The target is a MoaD/ThiS family protein from Nesterenkonia, or possibly one domain of it.

Target sequence: MGEVTVRLYAAAAEAAGTHQLGLQLPHDPAPLQQLITQLQKTVPAASDSATSSSTAASGTSPSLQRVCDQSSFLINGTRAAVDTGQVRAGDVVDVLPPFAGG

Starting nanobody, numbered sequentially rather than by an antibody scheme: EVQLVESGGGLVQAGDSLRLSCTASGRTSSIFAMAWFRQAPGKEREFVSVIYRRYGITDYADSVRGRFSISADSAKNTVYLQMNSLKPEDTAVYYCAVQTRRYARLRYAPEYFDHWGQGTQVTVSS

Folding the sequences together gives this model.
């Protein structure tokens, strides 16, 4: 079992509430898509949970899910596609919204 | 209702390591996040580290990143804080705290944590 470091930039950091996270992998290696899904589970989507909490998103900022849908991802500095990327323990994943990739 | 008990504090020297434990009891199924905070004399309580054990997510304050490591034993409802390379500025009362609700984004300020332990003293001499 191991941990991946996820660094969140710009709109991704704002949507998540932090600039960096550790994620524990259930197996090594793991699909990048699985890591992204795991990340999104810690923060409820405001529109999907509108009836469950008055403390949902407090502004017009997009959800972490929506930001990730428009983001590029680097694994250890190398661009990776969400549907084919693989991560392993000790990797660093950068989540780069469109303007951060500039 | 959730009760939290911390242990593992003590007096150590700069450069030493120490491991804190926090055990949760009561209605532990309602816990979404378990965190460590600390309060030095004359200062406000500050965030140290958090774990969302259900999701395998961890985070740290910048002042401790790379030196402290948070982990959990879900079978024992226990969270640990491994503190390495301790400095005199790490001297504080360390508190375990939990969130029993989810927020639209990650929230690390003390007002977002609804159950707290009594605290354990960590003193790091130079």
């Amino acid at each position: 079992m191991g941990e991946v470091t996820v660094r969140l930039y710009a709109a991704a950091a704002e949507a998540a509430g932090t600039h960096q996270l550790g994620l524990q992998l259930p197996h090594d290696p793991a699909p990048l898509q699985q890591l992204i899904t795991q990340l999104q589970k810690t923060v409820p989507a405001a529109s999907d949970s509108a009836t469950s909490s008055s403390t949902a998103a407090s502004g017009t900022s997009p959800s972490l899910q929506r930001v990730c849908d428009q983001s590029s991802f680097l694994i250890n500095g190398t661009r990776a596609a969400v549907d084919t990327g693989q991560v392993r323990a000790g990797d660093v994943v950068d989540v780069l919204p469109p303007f951060a990739g500039g | 209702e959730v009760q939290l008990v911390e242990s593992g504090g003590g007096l150590v020297q700069a450069g030493d390591s120490l491991r804190l434990s926090c055990t949760a009891s009561g209605r532990t199924s309602s816990i979404f996040a378990m965190a460590w905070f600390r309060q030095a004399p004359g200062k406000e309580r500050e965030f140290v580290s958090v774990i969302y054990r259900r999701y395998g997510i961890t985070d740290y304050a910048d002042s401790v990143r790379g030196r402290f490591s948070i982990s959990a034993d879900s079978a024992k409802n226990t969270v640990y804080l491994q503190m390495n390379s301790l400095k005199p500025e790490d001297t504080a009362v360390y508190y375990c705290a939990v969130q029993t609700r989810r927020y639209a984004r990650l929230r690390y300020a003390p007002e977002y944590f609804d159950h707290w332990g009594q605290g354990t003293q960590v003193t790091v001499s130079s």

All structures and binding effects described here are inferred by computation, not measured.

Q: The first step is G56D, in the binder's CDR2, where glycine makes a backbone-to-backbone hydrogen bond with target Q24. What is the predicted effect on binding?

A: Negative. The variant cannot be placed on the target with confidence, so there are no new contacts to read. A negative charge or the loss of glycine's flexibility could be responsible. The starting design remains the baseline.

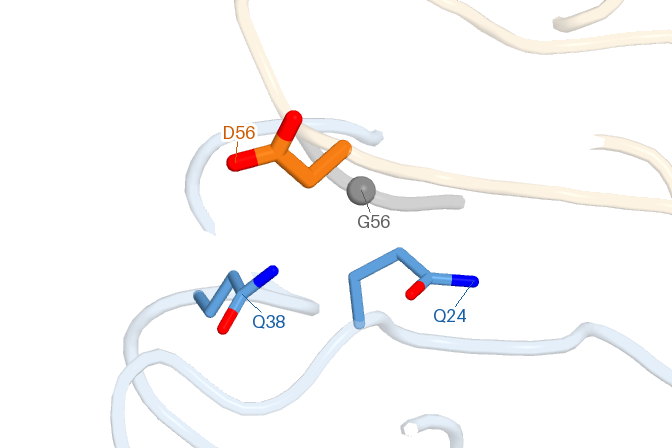
G56D near target Q24 and Q38, with the old side chain in gray, the new one in orange and target residues in blue. In every panel, a dashed line is a polar contact in that particular model; the text follows the consensus of the predictions, so the two can differ.

Q: A104S changes a CDR3 alanine that only grazes target A15, V43 and P44. Is the variant likely to gain or lose affinity?

A: Likely to gain, and A104S enters the baseline. Serine keeps those light contacts and also brushes target A46. Its hydroxyl makes no steady hydrogen bond to the target, so the contacts explain little of the gain.

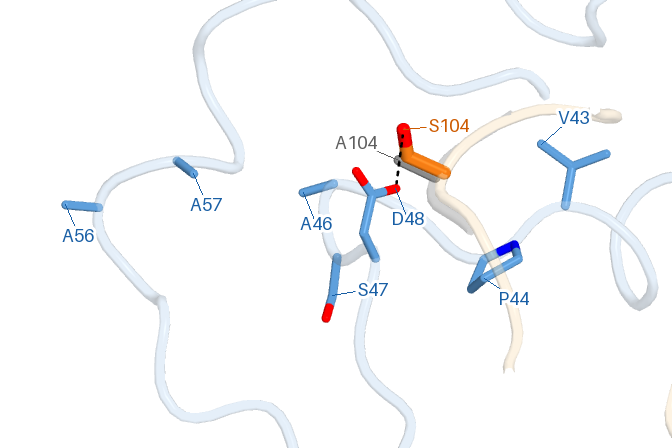
A104S with target V43, P44, A46 and nearby residues.

Q: In CDR2, T58 hydrogen-bonds to target E3 and pairs its backbone with target G22. After T58W, does the binder hold on more or less avidly?

A: Much more avidly, the prediction suggests, and the change is kept. Tryptophan gives up the bond to E3 but preserves the backbone pairing and lies against target E3, G22, L23 and Q24. Binder Y52 also settles against target T42. Glycine leaves an open spot on a strand, and covering it with a broad ring is probably worth more than one exposed hydrogen bond.

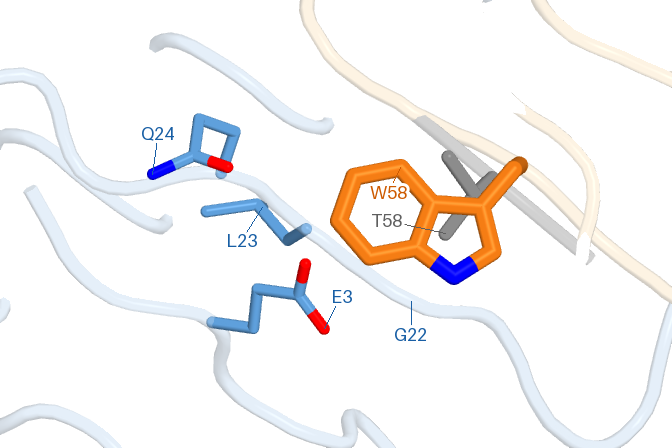
T58W with target E3, G22, L23 and Q24.

Q: F32, in CDR1, has no lasting contact with the target. Might F32L be expected to bind more poorly?

A: No; predicted binding is similar, and the baseline stands. Leucine does not engage the target either, which probably explains the tolerance. The contact between binder Y52 and target T42 drops out without evident cost.

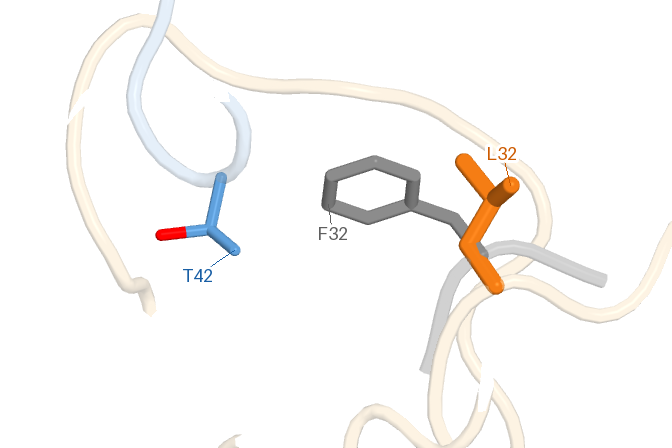
F32L near target T42.

Q: Y55, in CDR2, rests on target K41 and T42 while its backbone hydrogen-bonds to target Q38. Does Y55R favour or disfavour binding?

A: It strongly disfavours predicted binding and is dropped. Arginine retains only the T42 contact. Binder L106 picks up target T18, but binder Y52 loses T42, I57 loses target L21, and R102 loses its hydrogen bond to the K41 backbone. Replacing a flat ring with a flexible, positive side chain beside a lysine plausibly unsettles the whole patch.

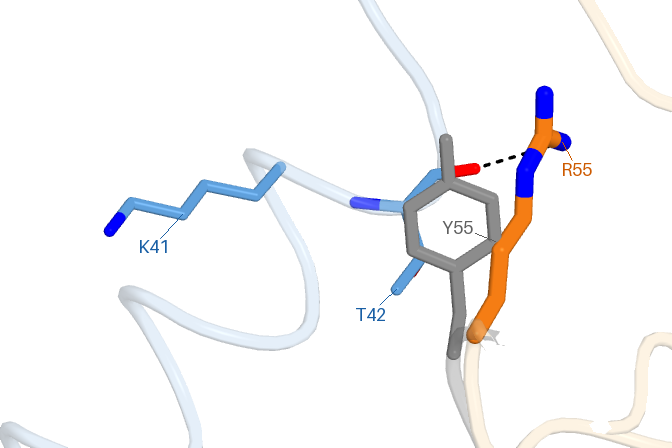
Y55R with target K41 and T42.

Q: I57, in CDR2, nestles against target L21, L23 and L39. What is the computed effect of I57V?

A: Positive, so I57V joins A104S and T58W in the baseline. Valine keeps L21 and L23 and touches target T42 instead of L39, while binder L106 now reaches L21. A slightly smaller hydrophobic side chain may let both loops seat better around that leucine.

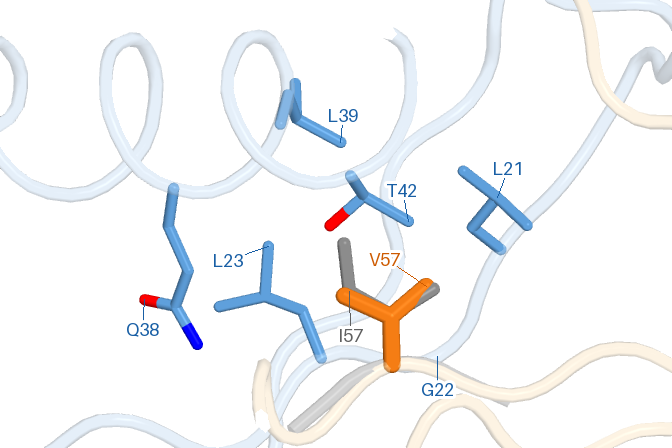
I57V with target L21, L23, L39 and T42.

Q: The CDR2 residue Y52 leans on target T42. Is Y52Q likely to gain or lose affinity?

A: Likely to lose a great deal, and it is not kept. No reliable binding arrangement emerges. A flexible amide may be a poor substitute for a ring that both meets the target and could brace the loop.

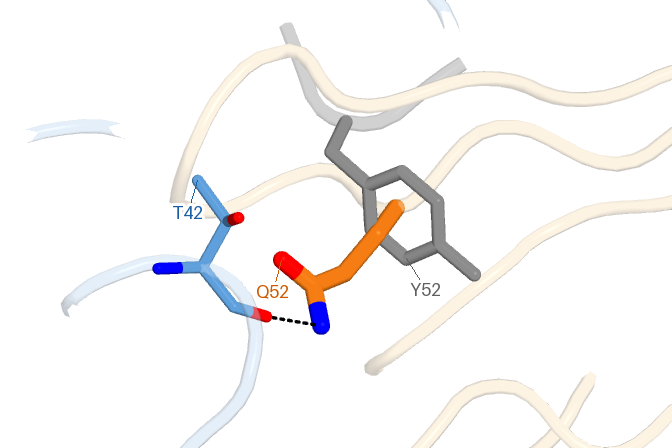
Y52Q near target T42.

Q: G56N returns to the CDR2 glycine whose backbone pairs with target Q24. Does the binder now bind more or less avidly?

A: Apparently neither; modelled binding looks unchanged, and glycine stays. Asparagine preserves the backbone bond and adds side-chain contact with Q24. Since it is about the size of aspartate, the earlier loss with G56D more likely reflects charge than bulk.

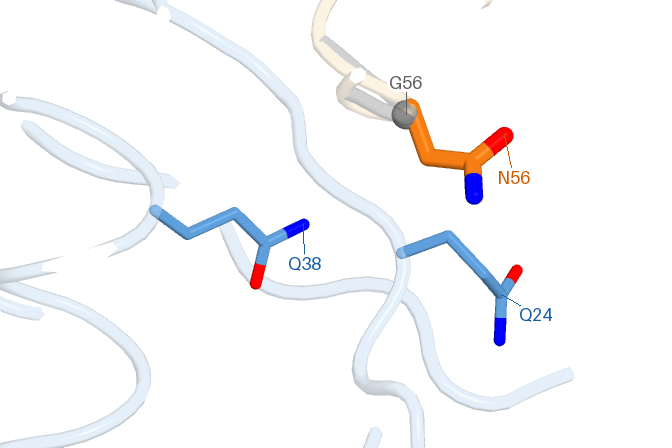
G56N with target Q24 and Q38.

Q: Y52H puts histidine in place of the CDR2 tyrosine that touches target T42. Might poorer binding be expected?

A: No; it should be similar, and the baseline is unchanged. Histidine still meets T42. Binder R102 gains hydrogen bonds and packing with target D48, while binder Y108 lets go of target T18. With histidine tolerated and glutamine not, a flat aromatic ring seems to be what position 52 needs.

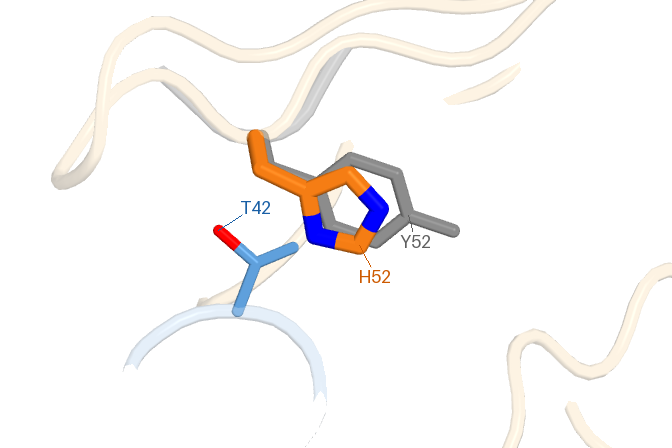
Y52H with target T42.

Q: In the current baseline, the CDR3 residue S104 sits against target A46. Does S104V favour or disfavour binding?

A: It is predicted to do neither, so serine stays. Valine also lies against A46, though binder V57 loses touch with target L23. The serine hydroxyl appears dispensable.

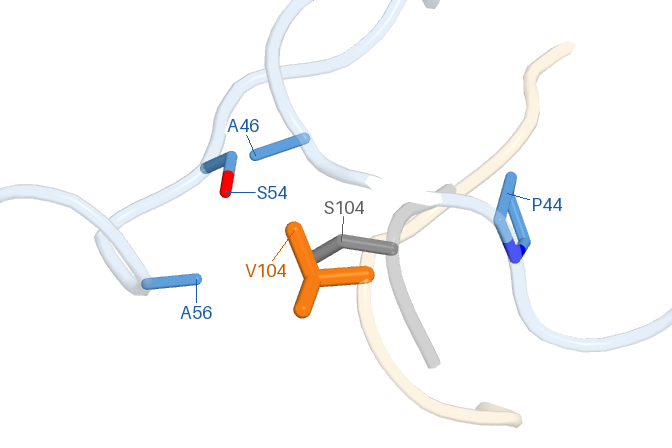
S104V with target P44, A46, S54 and A56.

Q: D59, in CDR2, hydrogen-bonds to target T18 and presses against both T18 and L21. What effect is predicted for D59A?

A: Negative, and strongly so; aspartate is retained. Alanine merely skims target Q20 and L21. Removing the carboxylate removes the hydrogen bond and most of the packing, which suggests that D59 is a polar anchor.

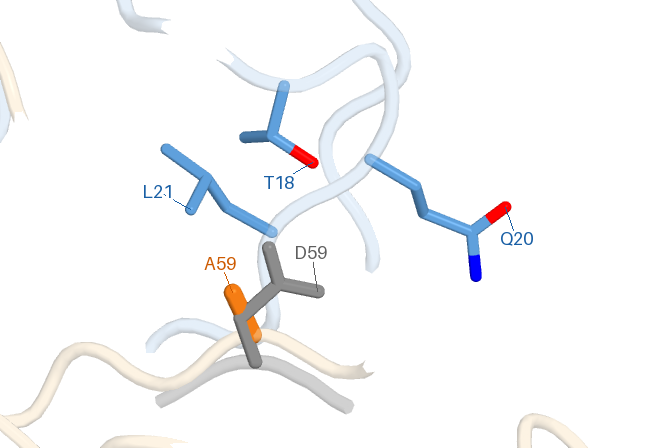
D59A with target T18, Q20 and L21.

Q: F32, in CDR1, now just brushes target T42. Is F32Y likely to gain or lose affinity?

A: Likely neither; affinity probably holds, and phenylalanine stays. Tyrosine makes a hydrogen bond to the T42 backbone. At the rim of an interface, such a bond may do little more than replace one with water.

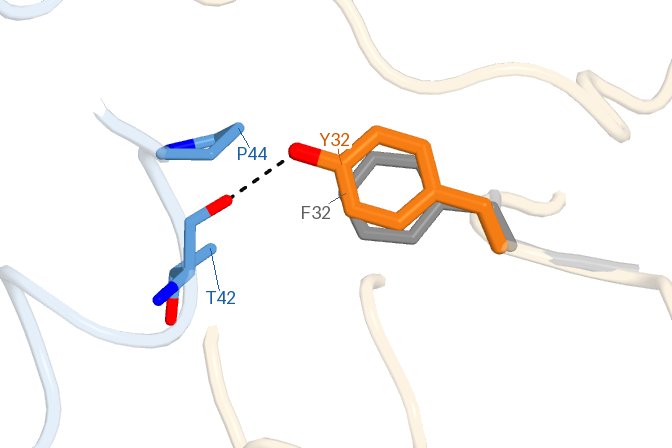
F32Y with target T42 and P44.

Q: Y108, in CDR3, rests on target T18. After Y108T, is binding more or less avid?

A: Apparently neither, by the prediction, and the change is set aside. Threonine has no persistent target contact, so the tyrosine's packing on T18 seems to contribute little. Compare D59, which meets the same target residue but is costly to replace with alanine.

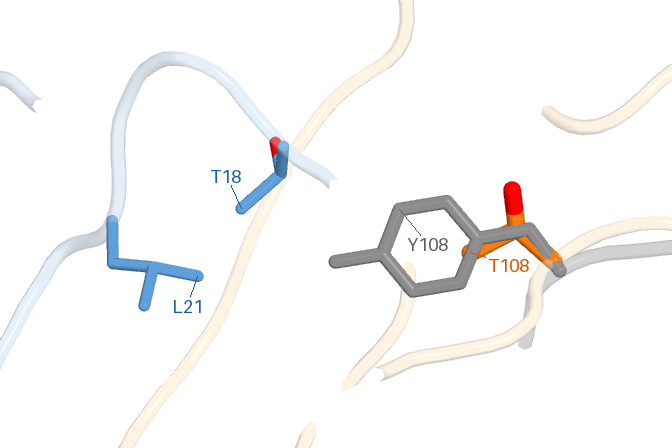
Y108T near target T18 and L21.

Q: V57, in CDR2, fits against target L21, L23 and T42. Might V57N be expected to bind more poorly?

A: Yes, far poorer binding is expected, and valine remains. The model finds no dependable placement on the target. Asparagine is close to valine in size, but its amide would probably shed water without finding partners among the leucines. Isoleucine and valine both avoid that penalty.

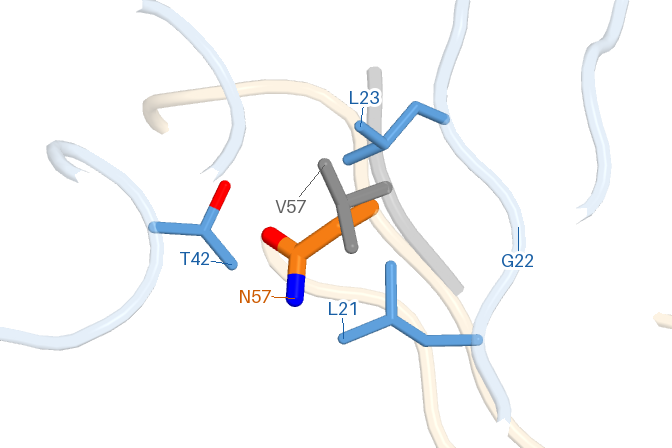
V57N near target L21, G22, L23 and T42.

Q: S104K places a long, charged side chain where the CDR3 serine contacts target A46. Does it favour or disfavour binding?

A: Neither, as computed, and it is not adopted. Lysine only glances off target A15, V43, P44 and A46. The position is probably open enough for the charge to remain in water.

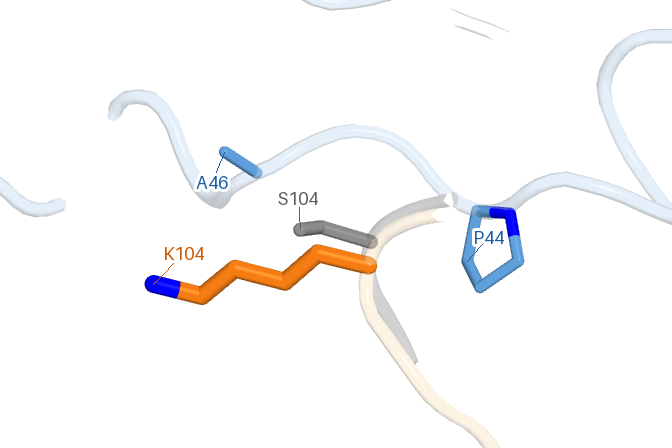
S104K with target P44 and A46.

Q: S104A restores the original alanine in place of the CDR3 serine beside target A46. What is its predicted effect?

A: Neutral, and serine stays. Alanine lightly touches target A15, V43, P44 and A46. The earlier advantage of serine does not reappear with W58 and V57 present. It may depend on the rest of the design, but the contacts do not say why.

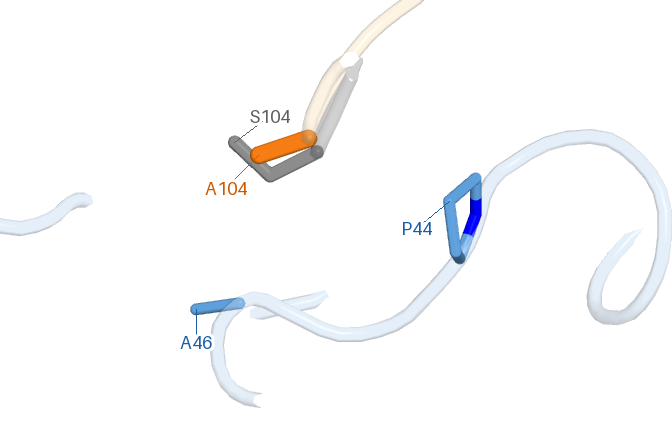
S104A with target P44 and A46.

Q: G56F brings a large ring to the CDR2 glycine that pairs with the backbone of target Q24. Is affinity likely to rise or fall?

A: Likely neither, and the baseline keeps glycine. The backbone bond survives, and the ring adds no steady contact. This position evidently has room, which again points to charge as the likely trouble with aspartate.

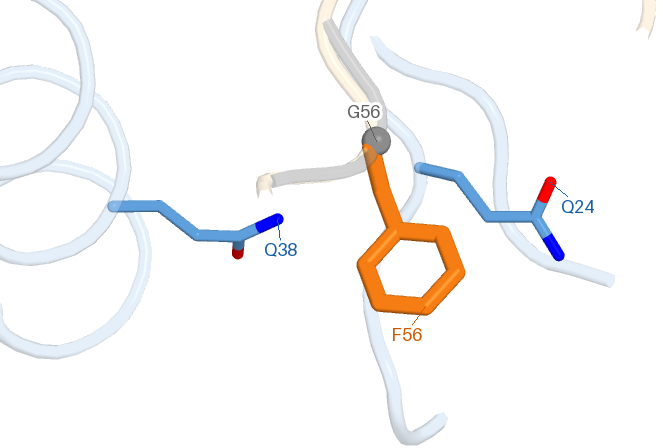
G56F with target Q24 and Q38.

Q: R105, in CDR3, hydrogen-bonds to the backbone of target E14 and lies over target G17. After R105M, does the binder bind more or less avidly?

A: Apparently neither; computed binding holds, and arginine is kept. Methionine still covers G17 but cannot make the bond to E14, suggesting that this bond and the positive charge add little.

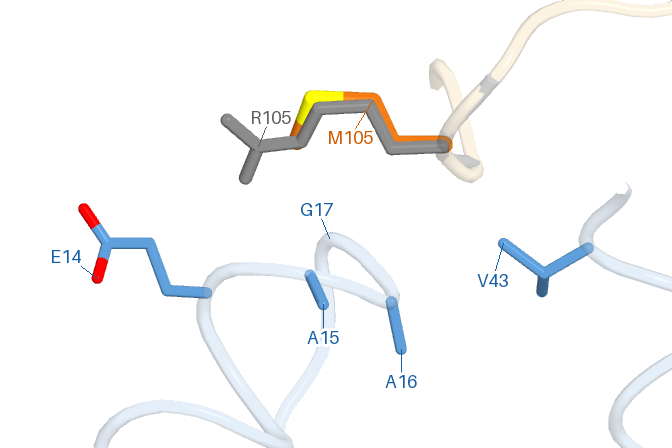
R105M with target E14, A15, A16, G17 and V43.

The best design overall carries A104S, T58W and I57V. It is predicted to bind far better than the starting nanobody, with a confidently modelled interface.

Final sequence: EVQLVESGGGLVQAGDSLRLSCTASGRTSSIFAMAWFRQAPGKEREFVSVIYRRYGVWDYADSVRGRFSISADSAKNTVYLQMNSLKPEDTAVYYCAVQTRRYSRLRYAPEYFDHWGQGTQVTVSS

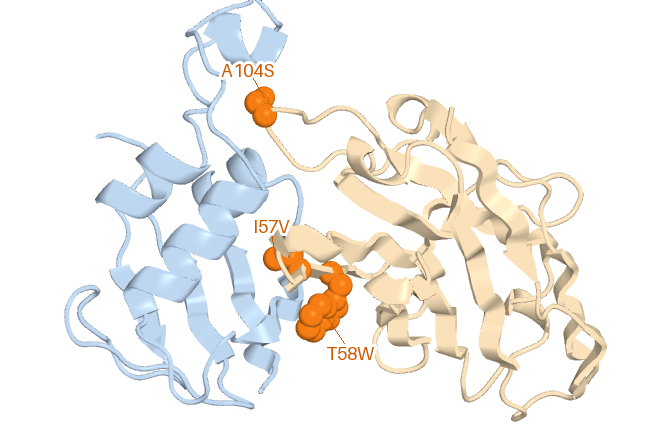
The final complex, with the target in pale blue, the binder in pale orange and the side chains that differ from the start as orange spheres.

The predictions favour a binder whose CDR2 carries the interface, pairing its backbone with target G22 and Q24. They favour tryptophan at binder position 58 to cover that strand, a compact hydrophobic residue at 57 against target L21 and L23, and aspartate at 59 to bond with target T18. Rings are preferred at 52 and 55, beside target T42: tyrosine or histidine at the former, tyrosine at the latter.

In CDR3, binder R102 bonds to the backbone of target K41, and L106 meets target A16, L21 and V43, though neither is tested by a change. Binder positions 32, 104, 105 and 108 tolerate the substitutions tried, and 56 accepts the uncharged ones. The predictions argue against aspartate at 56, arginine at 55, a flexible amide at 52, a polar side chain at 57, and trimming D59 to alanine.